The target is a cation transporter, possibly a single domain of it.

Target sequence: MPYSTIHDLPEPVRHVLPEHAQEIFKAAFNSAYSEYGSESTAMRVAWAAVKKKYMKNTEGHWVIHTQPKK

Starting antibody Fv, numbered sequentially along each chain: VH: QVQLVQSGPEVKKPGTSMKISCKASGFTFDDASTQWVRQARGQRLEWIGWIFNELGFRNYAQKFQERVTITRDMSTSTAYMELSSLRSEDTAVYYCAATVGLLPAFLYWGQGTLVTVSS VL: DIQMTQSPSSLSASVGDRVTITCRASQSVRKNLNWYQQKPGRAPKLLIYAASNLQSGVPSRFSGSGSGTDFTLTISSLQPEDFATYYCQQSYSDPETFGQGTKLEIK

Here is the predicted structure of the unmutated complex.
Amino acid sequence: MPYSTIHDLPEPVRHVLPEHAQEIFKAAFNSAYSEYGSESTAMRVAWAAVKKKYMKNTEGHWVIHTQPKK
Amino acid sequence: QVQLVQSGPEVKKPGTSMKISCKASGFTFDDASTQWVRQARGQRLEWIGWIFNELGFRNYAQKFQERVTITRDMSTSTAYMELSSLRSEDTAVYYCAATVGLLPAFLYWGQGTLVTVSS
Amino acid sequence: DIQMTQSPSSLSASVGDRVTITCRASQSVRKNLNWYQQKPGRAPKLLIYAASNLQSGVPSRFSGSGSGTDFTLTISSLQPEDFATYYCQQSYSDPETFGQGTKLEIK
């Protein structure tokens, strides 16, 4: 289902990601769902989009990273 | 080589629970969703639900919502499906499958687990 | 839920025949329609995804077409190893649903 605001995102997403990462997730999810119609696929695409900008640190928190894309 | 290896067959009495494991190898478990379906003898495949392995986010078919729990263990690349309050109608072969990347289809399949529920 | 209906339920054909199996959705699934082959005692195997895309390693005699509600799987020249049951699956919306299957028997 497409999400109107980050407050509509599933609890696992809202619980672990900072708000900017949640906005990335929401935008990528909505775009992928519109294209593919599959929630499972849209979830995977949205998470991949988040991981381009964010990484999990040694303390388990998601933070922005600057490493090369490939 | 890509594999999904499921736990062995089970014979259960009505009212009990069963739990099937699905161990993945040969692909990145984190980036995949694990799908669960079943097939009763002579019947079509019936979708149960999925888990996105990285986040643990789950979605279940309404028919199973009250009785199914899908989980995973990231350290062993293993997904699990537990079905409670078993009935004879739950007798089926249960499959796990993986969806990866942009592919909306069930690309990799486990070998199946026969669960027999009889009184 | 989106119901998927396959036709025919079963058929017999000879090696070398062209075989066509159809799948109809109760409402549009756009191109989010997949085809699987299942042999007795085995897990399904993906043949076609997104209506018309041939999965890697699947022989080119298999092809798919359609969009919206009406879809077709074609085997252009049937081989002995193609006896199996074929299922369509919509992957457009949860719950993802499968057709009832088409059992293909080789004469």
């Amino acid at each position: 289902m497409p999400y109107s605001t980050i407050h509509d995102l599933p609890e696992p997403v809202r619980h672990v990601l900072p708000e900017h990462a949640q906005e990335i997730f929401k935008a990528a999810f909505n775009s992928a769902y519109s294209e593919y119609g599959s929630e499972s696929t849209a979830m995977r695409v949205a998470w991949a989009a988040v991981k381009k900008k964010y990484m999990k640190n040694t303390e388990g928190h998601w933070v922005i990273h600057t490493q090369p894309k490939k | 080589q890509v594999q999904l290896v499921q736990s062995g067959p089970e014979v259960k009495k009505p009212g009990t629970s069963m739990k099937i494991s699905c161990k993945a190898s040969g692909f990145t478990f984190d980036d995949a969703s694990t799908q669960w379906v079943r097939q009763a003898r002579g019947q079509r495949l019936e979708w149960i639900g999925w888990i996105f392995n990285e986040l643990g986010f789950r979605n279940y078919a309404q028919k199973f919502q009250e009785r199914v729990t899908i989980t995973r263990d990231m350290s062993t690349s293993t997904a699990y499906m537990e079905l409670s309050s078993l009935r004879s109608e739950d007798t089926a072969v249960y499959y796990c499958a993986a969806t990866v990347g942009l592919l909306p289809a069930f690309l990799y399949w486990g070998q199946g687990t026969l669960v027999t529920v009889s009184s | 839920d989106i119901q998927m209906t396959q036709s025919p339920s079963s058929l017999s054909a000879s090696v070398g025949d062209r075989v066509t199996i159809t799948c109809r959705a109760s409402q549009s699934v756009r191109k989010n329609l997949n085809w699987y082959q299942q042999k007795p005692g085995r897990a399904p195997k993906l043949l076609i995804y997104a209506a018309s895309n041939l999965q890697s390693g699947v022989p080119s005699r298999f092809s798919g077409s359609g969009s919206g509600t009406d879809f077709t799987l074609t085997i252009s020249s049937l081989q002995p190893e193609d006896f199996a049951t074929y299922y369509c699956q919509q992957s457009y919306s949860d719950p993802e649903t499968f057709g009832q299957g088409t059992k293909l028997e080789i004469k």

Every structure and binding effect described here is computed, not measured.

## Step 1: Heavy-chain position 55

What happens when heavy-chain L55R puts a positive charge into CDR-H2?

Result: Predicted affinity is essentially unchanged, so the starting design remains the running best. Arginine rests against target W47 as leucine did, but its charge lies near the positive target K56. Heavy-chain F57 gains contact with target V13 and W47, while heavy-chain D31 loses its salt bridge to target K51. These gains and losses may offset each other.

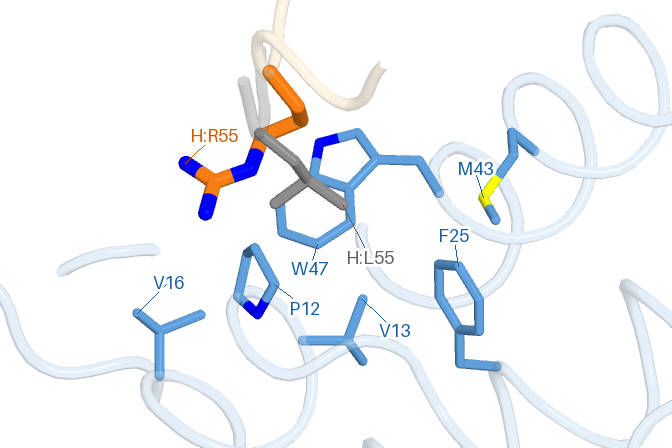
Heavy-chain L55R is shown near target M43 and W47, with the old side chain gray, the new one orange and target residues blue. In every panel, a dashed line is a polar contact in that particular model; the description keeps to bonds found in a majority of the models.

## Step 2: Heavy-chain position 31

How does the neutral glutamine of heavy-chain D31Q fare in CDR-H1?

Result: Predicted affinity holds steady, and the substitution is set aside. Aspartate forms a salt bridge with target K51, whereas glutamine only grazes target R44. The salt bridge therefore seems dispensable, perhaps because surrounding water weakens the attraction.

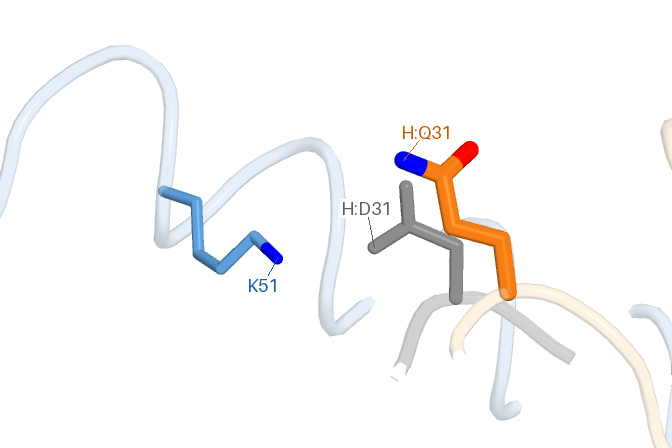
Heavy-chain D31Q is shown with target K51.

## Step 3: Light-chain position 91

What does light-chain S91P do in CDR-L3?

Result: There is no real change in predicted affinity, and the running best stands. Serine brushes target Y36, G37 and S38, while proline brushes only S38. Neighboring light-chain Y92 settles against target Y36. With little contact to lose, this position appears to accept a compact, rigid residue.

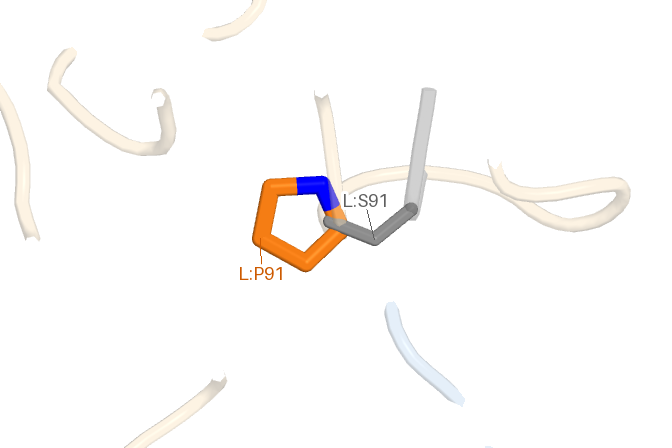
Light-chain S91P is shown with no target residue close enough to be drawn.

## Step 4: Heavy-chain positions 52 and 55

What follows from pairing heavy-chain F52M and L55I in CDR-H2?

Result: Predicted affinity stays level, and neither substitution is kept. Methionine retains phenylalanine's contact with target M43 and W47 but loses R44, and isoleucine meets W47 as leucine did. The pose shifts, bringing heavy-chain W50 against target R44. Both replacements are hydrophobic, which may be why this largely nonpolar patch accommodates them.

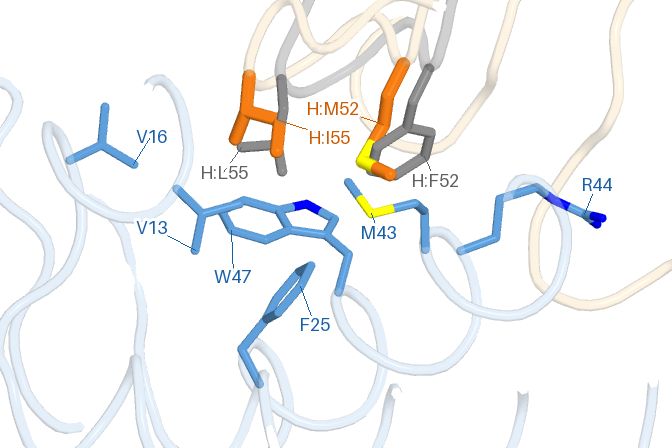
Heavy-chain F52M and L55I are shown with target residues including M43, R44 and W47.

## Step 5: Heavy-chain positions 31 and 101

How does the design respond to heavy-chain D31E in CDR-H1 with G101F in CDR-H3?

Result: The pair leaves predicted affinity about where it was and is not adopted. Glutamate keeps the negative charge but loses the salt bridge to target K51, only skimming R44. Phenylalanine preserves glycine's hydrogen bond to target R44. That bond comes from the binder's backbone, which probably explains how it survives a much larger side chain.

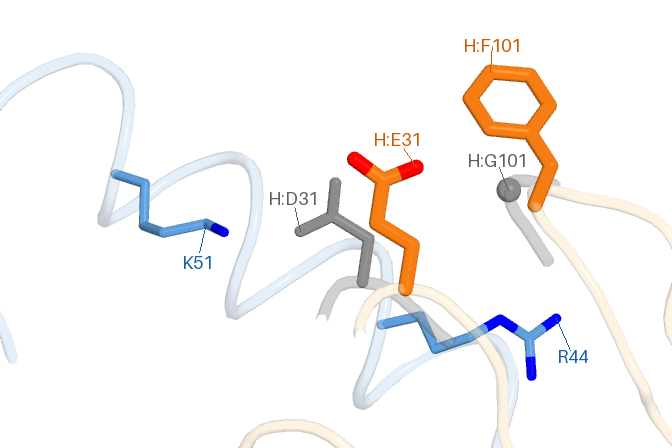
Heavy-chain D31E and G101F are shown with target R44 and K51.

## Step 6: Heavy-chain positions 52 and 101

What is the effect of heavy-chain F52D in CDR-H2 together with G101P in CDR-H3?

Result: Predicted affinity falls sharply, and both substitutions are discarded. The variant cannot be placed reliably on the target, so its contacts are unknown. Aspartate would put a charge where phenylalanine covered target M43, R44 and W47. Proline constrains the backbone and lacks an amide hydrogen, which could disrupt the bond from position 101 to target R44. Either or both may be responsible.

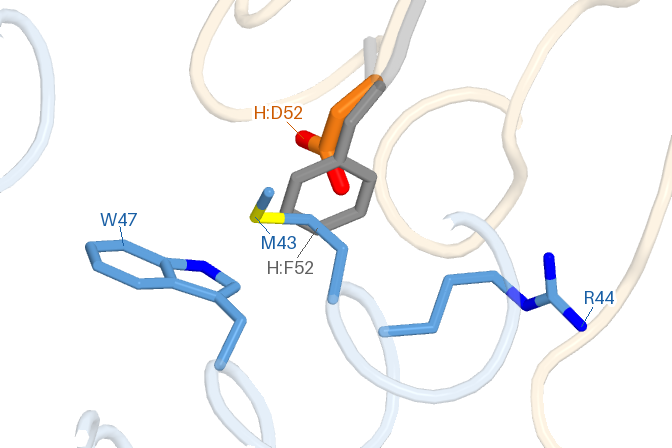
Heavy-chain F52D is laid onto the earlier design's pose beside target M43, R44 and W47.

## Step 7: Heavy-chain position 101 and light-chain position 91

What if heavy-chain G101F in CDR-H3 is combined with light-chain S91R in CDR-L3?

Result: A steep fall in predicted affinity leaves the starting design as the running best. No dependable pose emerges. G101F was tolerated in step 5, so suspicion rests on S91R or on the combination. Unlike serine or proline, a long, charged arginine may not fit beside target Y36, G37 and S38.

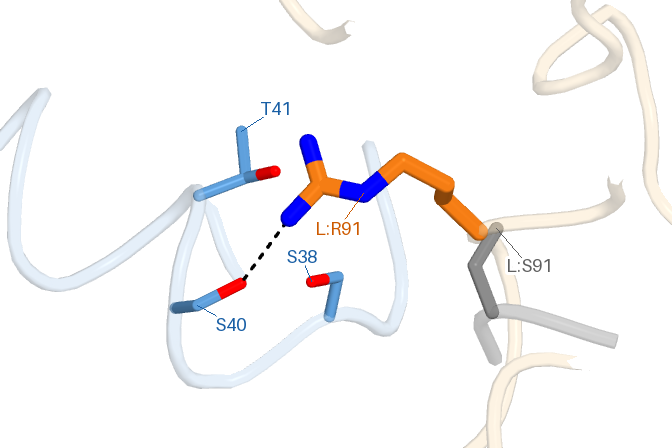
Light-chain S91R is shown with target S38, S40 and T41.

## Step 8: Heavy-chain positions 33 and 104

What comes of heavy-chain S33T in CDR-H1 and P104S in CDR-H3?

Result: Predicted affinity rises, and this variant becomes the running best. Serine 33 hydrogen-bonded to target S40, whereas threonine, with its extra methyl group, rests against S40 and bonds to R44. Serine 104 lightly touches target S38 as well as T41, which proline already grazed.

Light-chain R30 and Y92 gain hydrogen bonds to the backbone of target E35 and S38, respectively, while heavy-chain Q35 and T99 lose theirs to target S40. A snugger fit or a more flexible CDR-H3 could explain the gain, but neither substitution is tested alone.

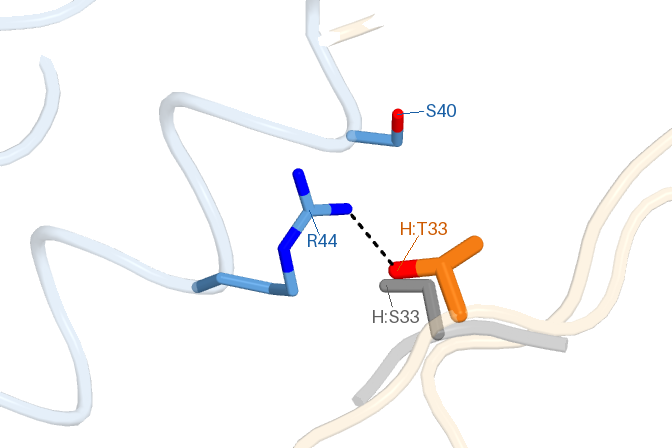
Heavy-chain S33T is shown with target S40 and R44.

## Step 9: Light-chain positions 93 and 94

How do light-chain S93D and D94W affect the design from CDR-L3?

Result: Predicted affinity falls a long way, and the pair is dropped. Aspartate 93 grazes target Y33, as serine did, and also G37. Tryptophan removes a negative charge near target E39 but finds no stable contact. Heavy-chain E54 loses its hydrogen bond to target W47 and its salt bridge to K51. The local contacts do not explain so large a fall, though the loop's shape may suffer.

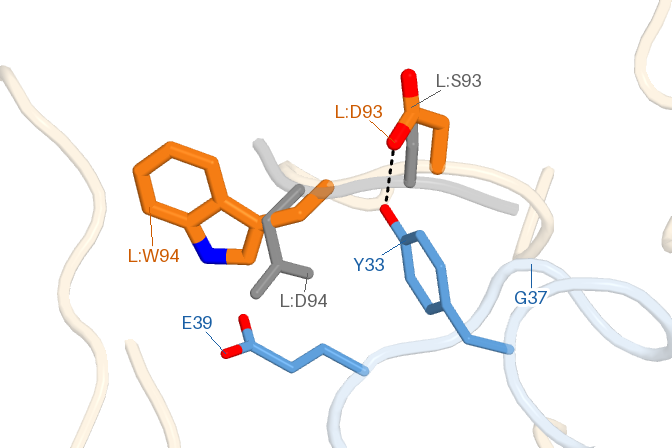
Light-chain S93D and D94W are shown with target Y33, G37 and E39.

## Step 10: Heavy-chain positions 57 and 103

What changes with heavy-chain F57R in CDR-H2 and L103F in CDR-H3?

Result: Predicted affinity hardly moves, so the step 8 design continues as the running best. Arginine keeps phenylalanine's contact with target P10 and M43 and adds a salt bridge to E39, although heavy-chain N59 loses its hydrogen bond to that glutamate. The backbone at position 103 still bonds to target R44 but no longer to T41. The new charge pair may simply balance the losses.

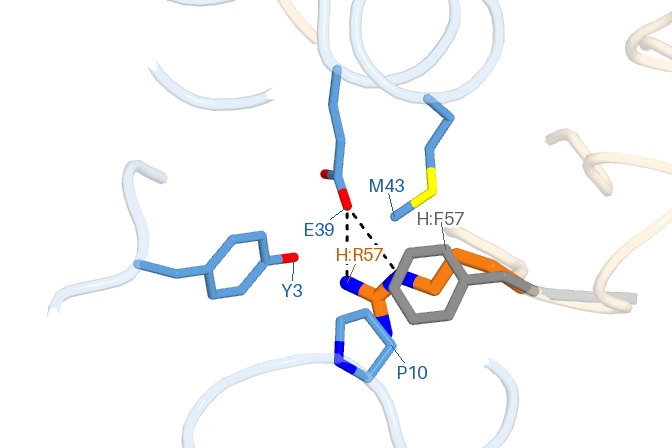
Heavy-chain F57R is shown with target Y3, P10, E39 and M43.

## Step 11: Heavy-chain position 57

What does the added hydroxyl of heavy-chain F57Y do in CDR-H2?

Result: This substitution brings a rise in predicted affinity and joins the running best. Tyrosine lies against target P10 and M43, like phenylalanine, and also reaches P12. Aromatic rings stack well on prolines, so broader coverage is a plausible cause. The gain comes even though heavy-chain E54 loses its polar links to target W47 and K51, and heavy-chain N59 its bond to target E39.

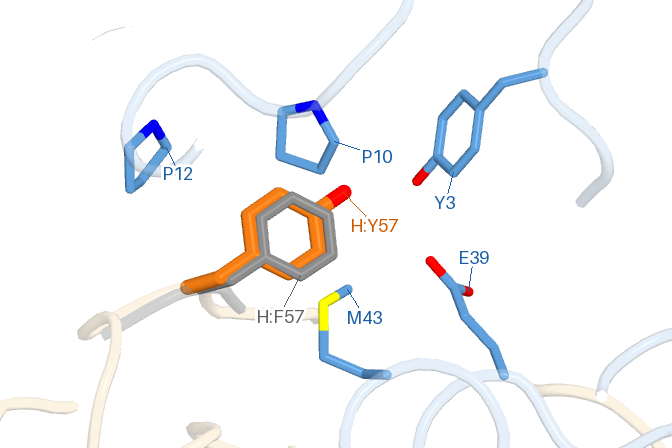
Heavy-chain F57Y is shown with target Y3, P10, P12, E39 and M43.

## Step 12: Heavy-chain position 104

How does the larger side chain of heavy-chain S104H fare in CDR-H3?

Result: Predicted affinity falls, so serine stays. Serine only skims target S38 and T41, whereas histidine presses against Y36 and T41. Neighboring heavy-chain L103 loses its backbone hydrogen bond to target T41. The ring may crowd the loop or bury polar atoms without partners, outweighing the added contact.

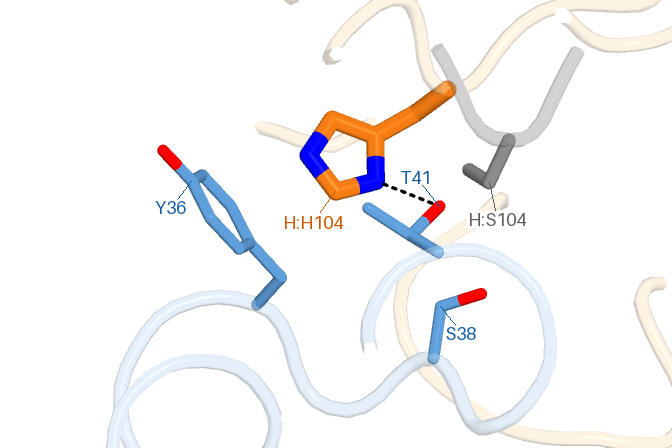
Heavy-chain S104H is shown with target Y36, S38 and T41.

## Step 13: Heavy-chain positions 59 and 102

What happens with two new charges, heavy-chain N59K in CDR-H2 and L102E in CDR-H3?

Result: Predicted affinity rises, and both substitutions enter the running best. Asparagine was only brushing target E39, while lysine lies along it and forms a salt bridge. Glutamate keeps leucine's contact with target Y36 and adds a hydrogen bond to it. Heavy-chain Y57 also gains a hydrogen bond to target E39.

These matched polar pairs seem to outweigh the loss of heavy-chain T33's contact with target S40 and heavy-chain L103's bond to target T41. How the two substitutions share the gain is unknown.

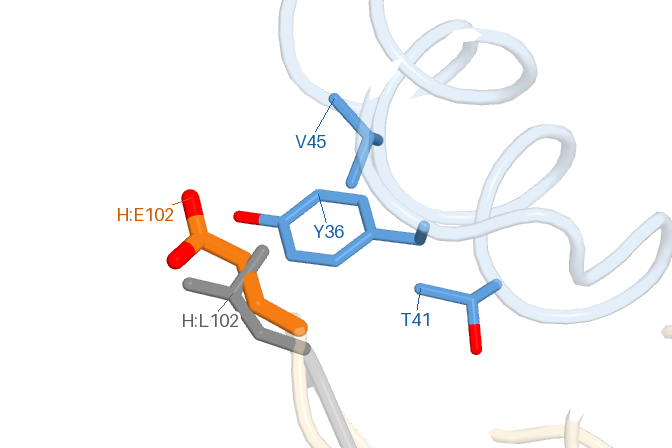
Heavy-chain L102E is shown with target Y36, T41 and V45.

## Step 14: Heavy-chain position 57 and light-chain position 94

What results from heavy-chain Y57F in CDR-H2 alongside light-chain D94G in CDR-L3?

Result: Together they make predicted affinity fall, and neither is retained. Phenylalanine keeps contact with target P10 and M43 but gives up P12 and the hydrogen bond to E39. Glycine removes the like charge near target E39 and makes no lasting contact. Losing tyrosine is a likely cause, given step 11, though glycine could also loosen its loop.

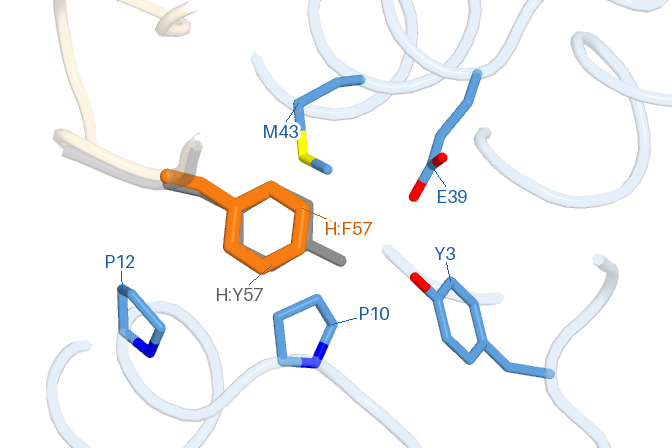
Heavy-chain Y57F is shown with target Y3, P10, P12, E39 and M43.

## Step 15: Heavy-chain position 33

What does heavy-chain T33R do in CDR-H1?

Result: Predicted affinity falls sharply, and threonine is kept. Threonine hydrogen-bonds to target R44. Arginine instead bonds to the backbone of target S40 and leans on S40 and R44, putting two positive charges side by side.

Heavy-chain T99 and G101 lose their hydrogen bonds to target R44, and heavy-chain D31 switches its salt bridge from target K51 to R44. Bulk and repulsion probably dislodge R44 from its CDR-H3 partners.

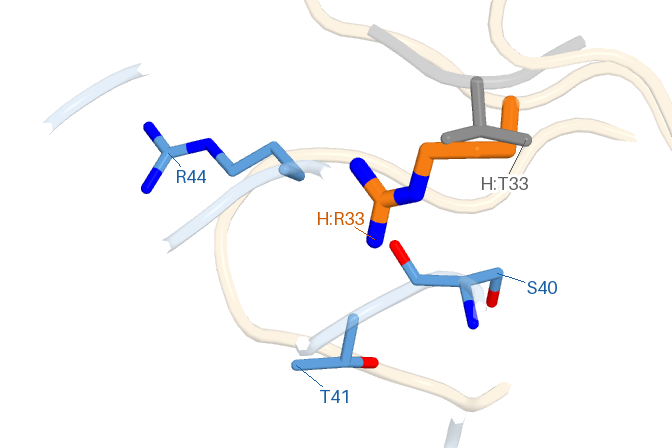
Heavy-chain T33R is shown with target S40, T41 and R44.

## Step 16: Heavy-chain position 54 and light-chain position 30

How does heavy-chain E54L in CDR-H2 perform with light-chain R30Q in CDR-L1?

Result: Predicted affinity falls, leaving the running best unchanged. Leucine rests on target W47 much as glutamate did. Glutamine loses arginine's hydrogen bonds to the backbone of target S34 and E35, only grazing E35, and light-chain N32 loses its bond to the backbone of target Y36. A looser light-chain grip is the more evident explanation, but E54L may contribute.

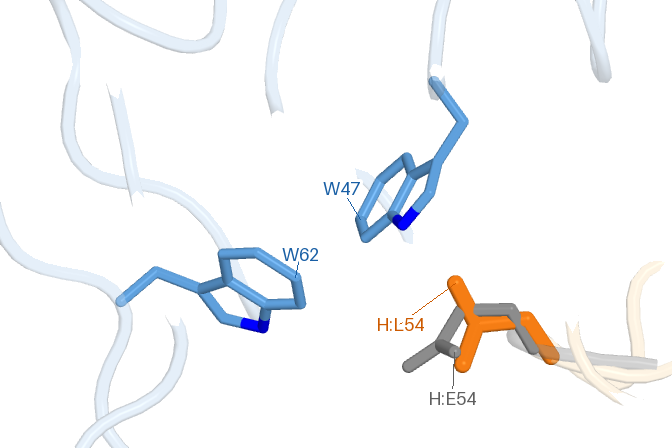
Heavy-chain E54L is shown with target W47 and W62.

## What the predictions favor

The best design overall comes from step 13 and carries heavy-chain S33T, F57Y, N59K, L102E and P104S, with the light chain unchanged. Its predicted affinity is far above that of the starting design, and its interface is modelled with confidence.

Final sequence: VH: QVQLVQSGPEVKKPGTSMKISCKASGFTFDDATTQWVRQARGQRLEWIGWIFNELGYRKYAQKFQERVTITRDMSTSTAYMELSSLRSEDTAVYYCAATVGELSAFLYWGQGTLVTVSS VL: DIQMTQSPSSLSASVGDRVTITCRASQSVRKNLNWYQQKPGRAPKLLIYAASNLQSGVPSRFSGSGSGTDFTLTISSLQPEDFATYYCQQSYSDPETFGQGTKLEIK

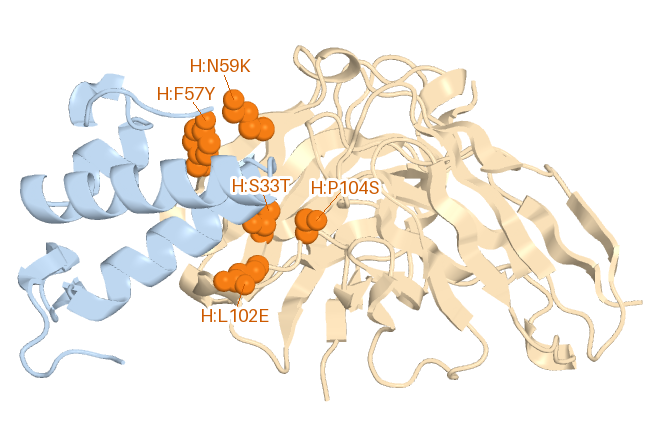
The final complex is shown with the target pale blue, the binder pale orange and side chains that differ from the start as orange spheres.

The predictions favor a binder that surrounds target R44 with hydrogen bonds, here from heavy-chain T33, T99 and the backbone of G101 and L103. Small side chains suit heavy-chain positions 33 and 104, with threonine and serine favored as a pair.

Target M43 and W47 suit hydrophobic cover, supplied by heavy-chain F52 and L55, while heavy-chain W50 lies on target E39 and S40. Tyrosine at heavy-chain 57 is the one gain traced to a single substitution, and it spans target P10, P12 and M43 while bonding to E39. Heavy-chain K59 and E102, favored together, give target E39 an opposite charge and target Y36 a hydrogen-bond partner. Light-chain R30 and N32 hold the target backbone from S34 to Y36 and appear worth preserving, whereas the salt bridge to target K51 seems optional.

The predictions argue against arginine at heavy-chain 33 and histidine at heavy-chain 104. With less certainty, because they come in pairs, they also disfavor heavy-chain F52D and G101P and light-chain S91R. Both variants that replace light-chain D94 have lower predicted affinity despite removing its like charge near target E39, although each carries a second substitution.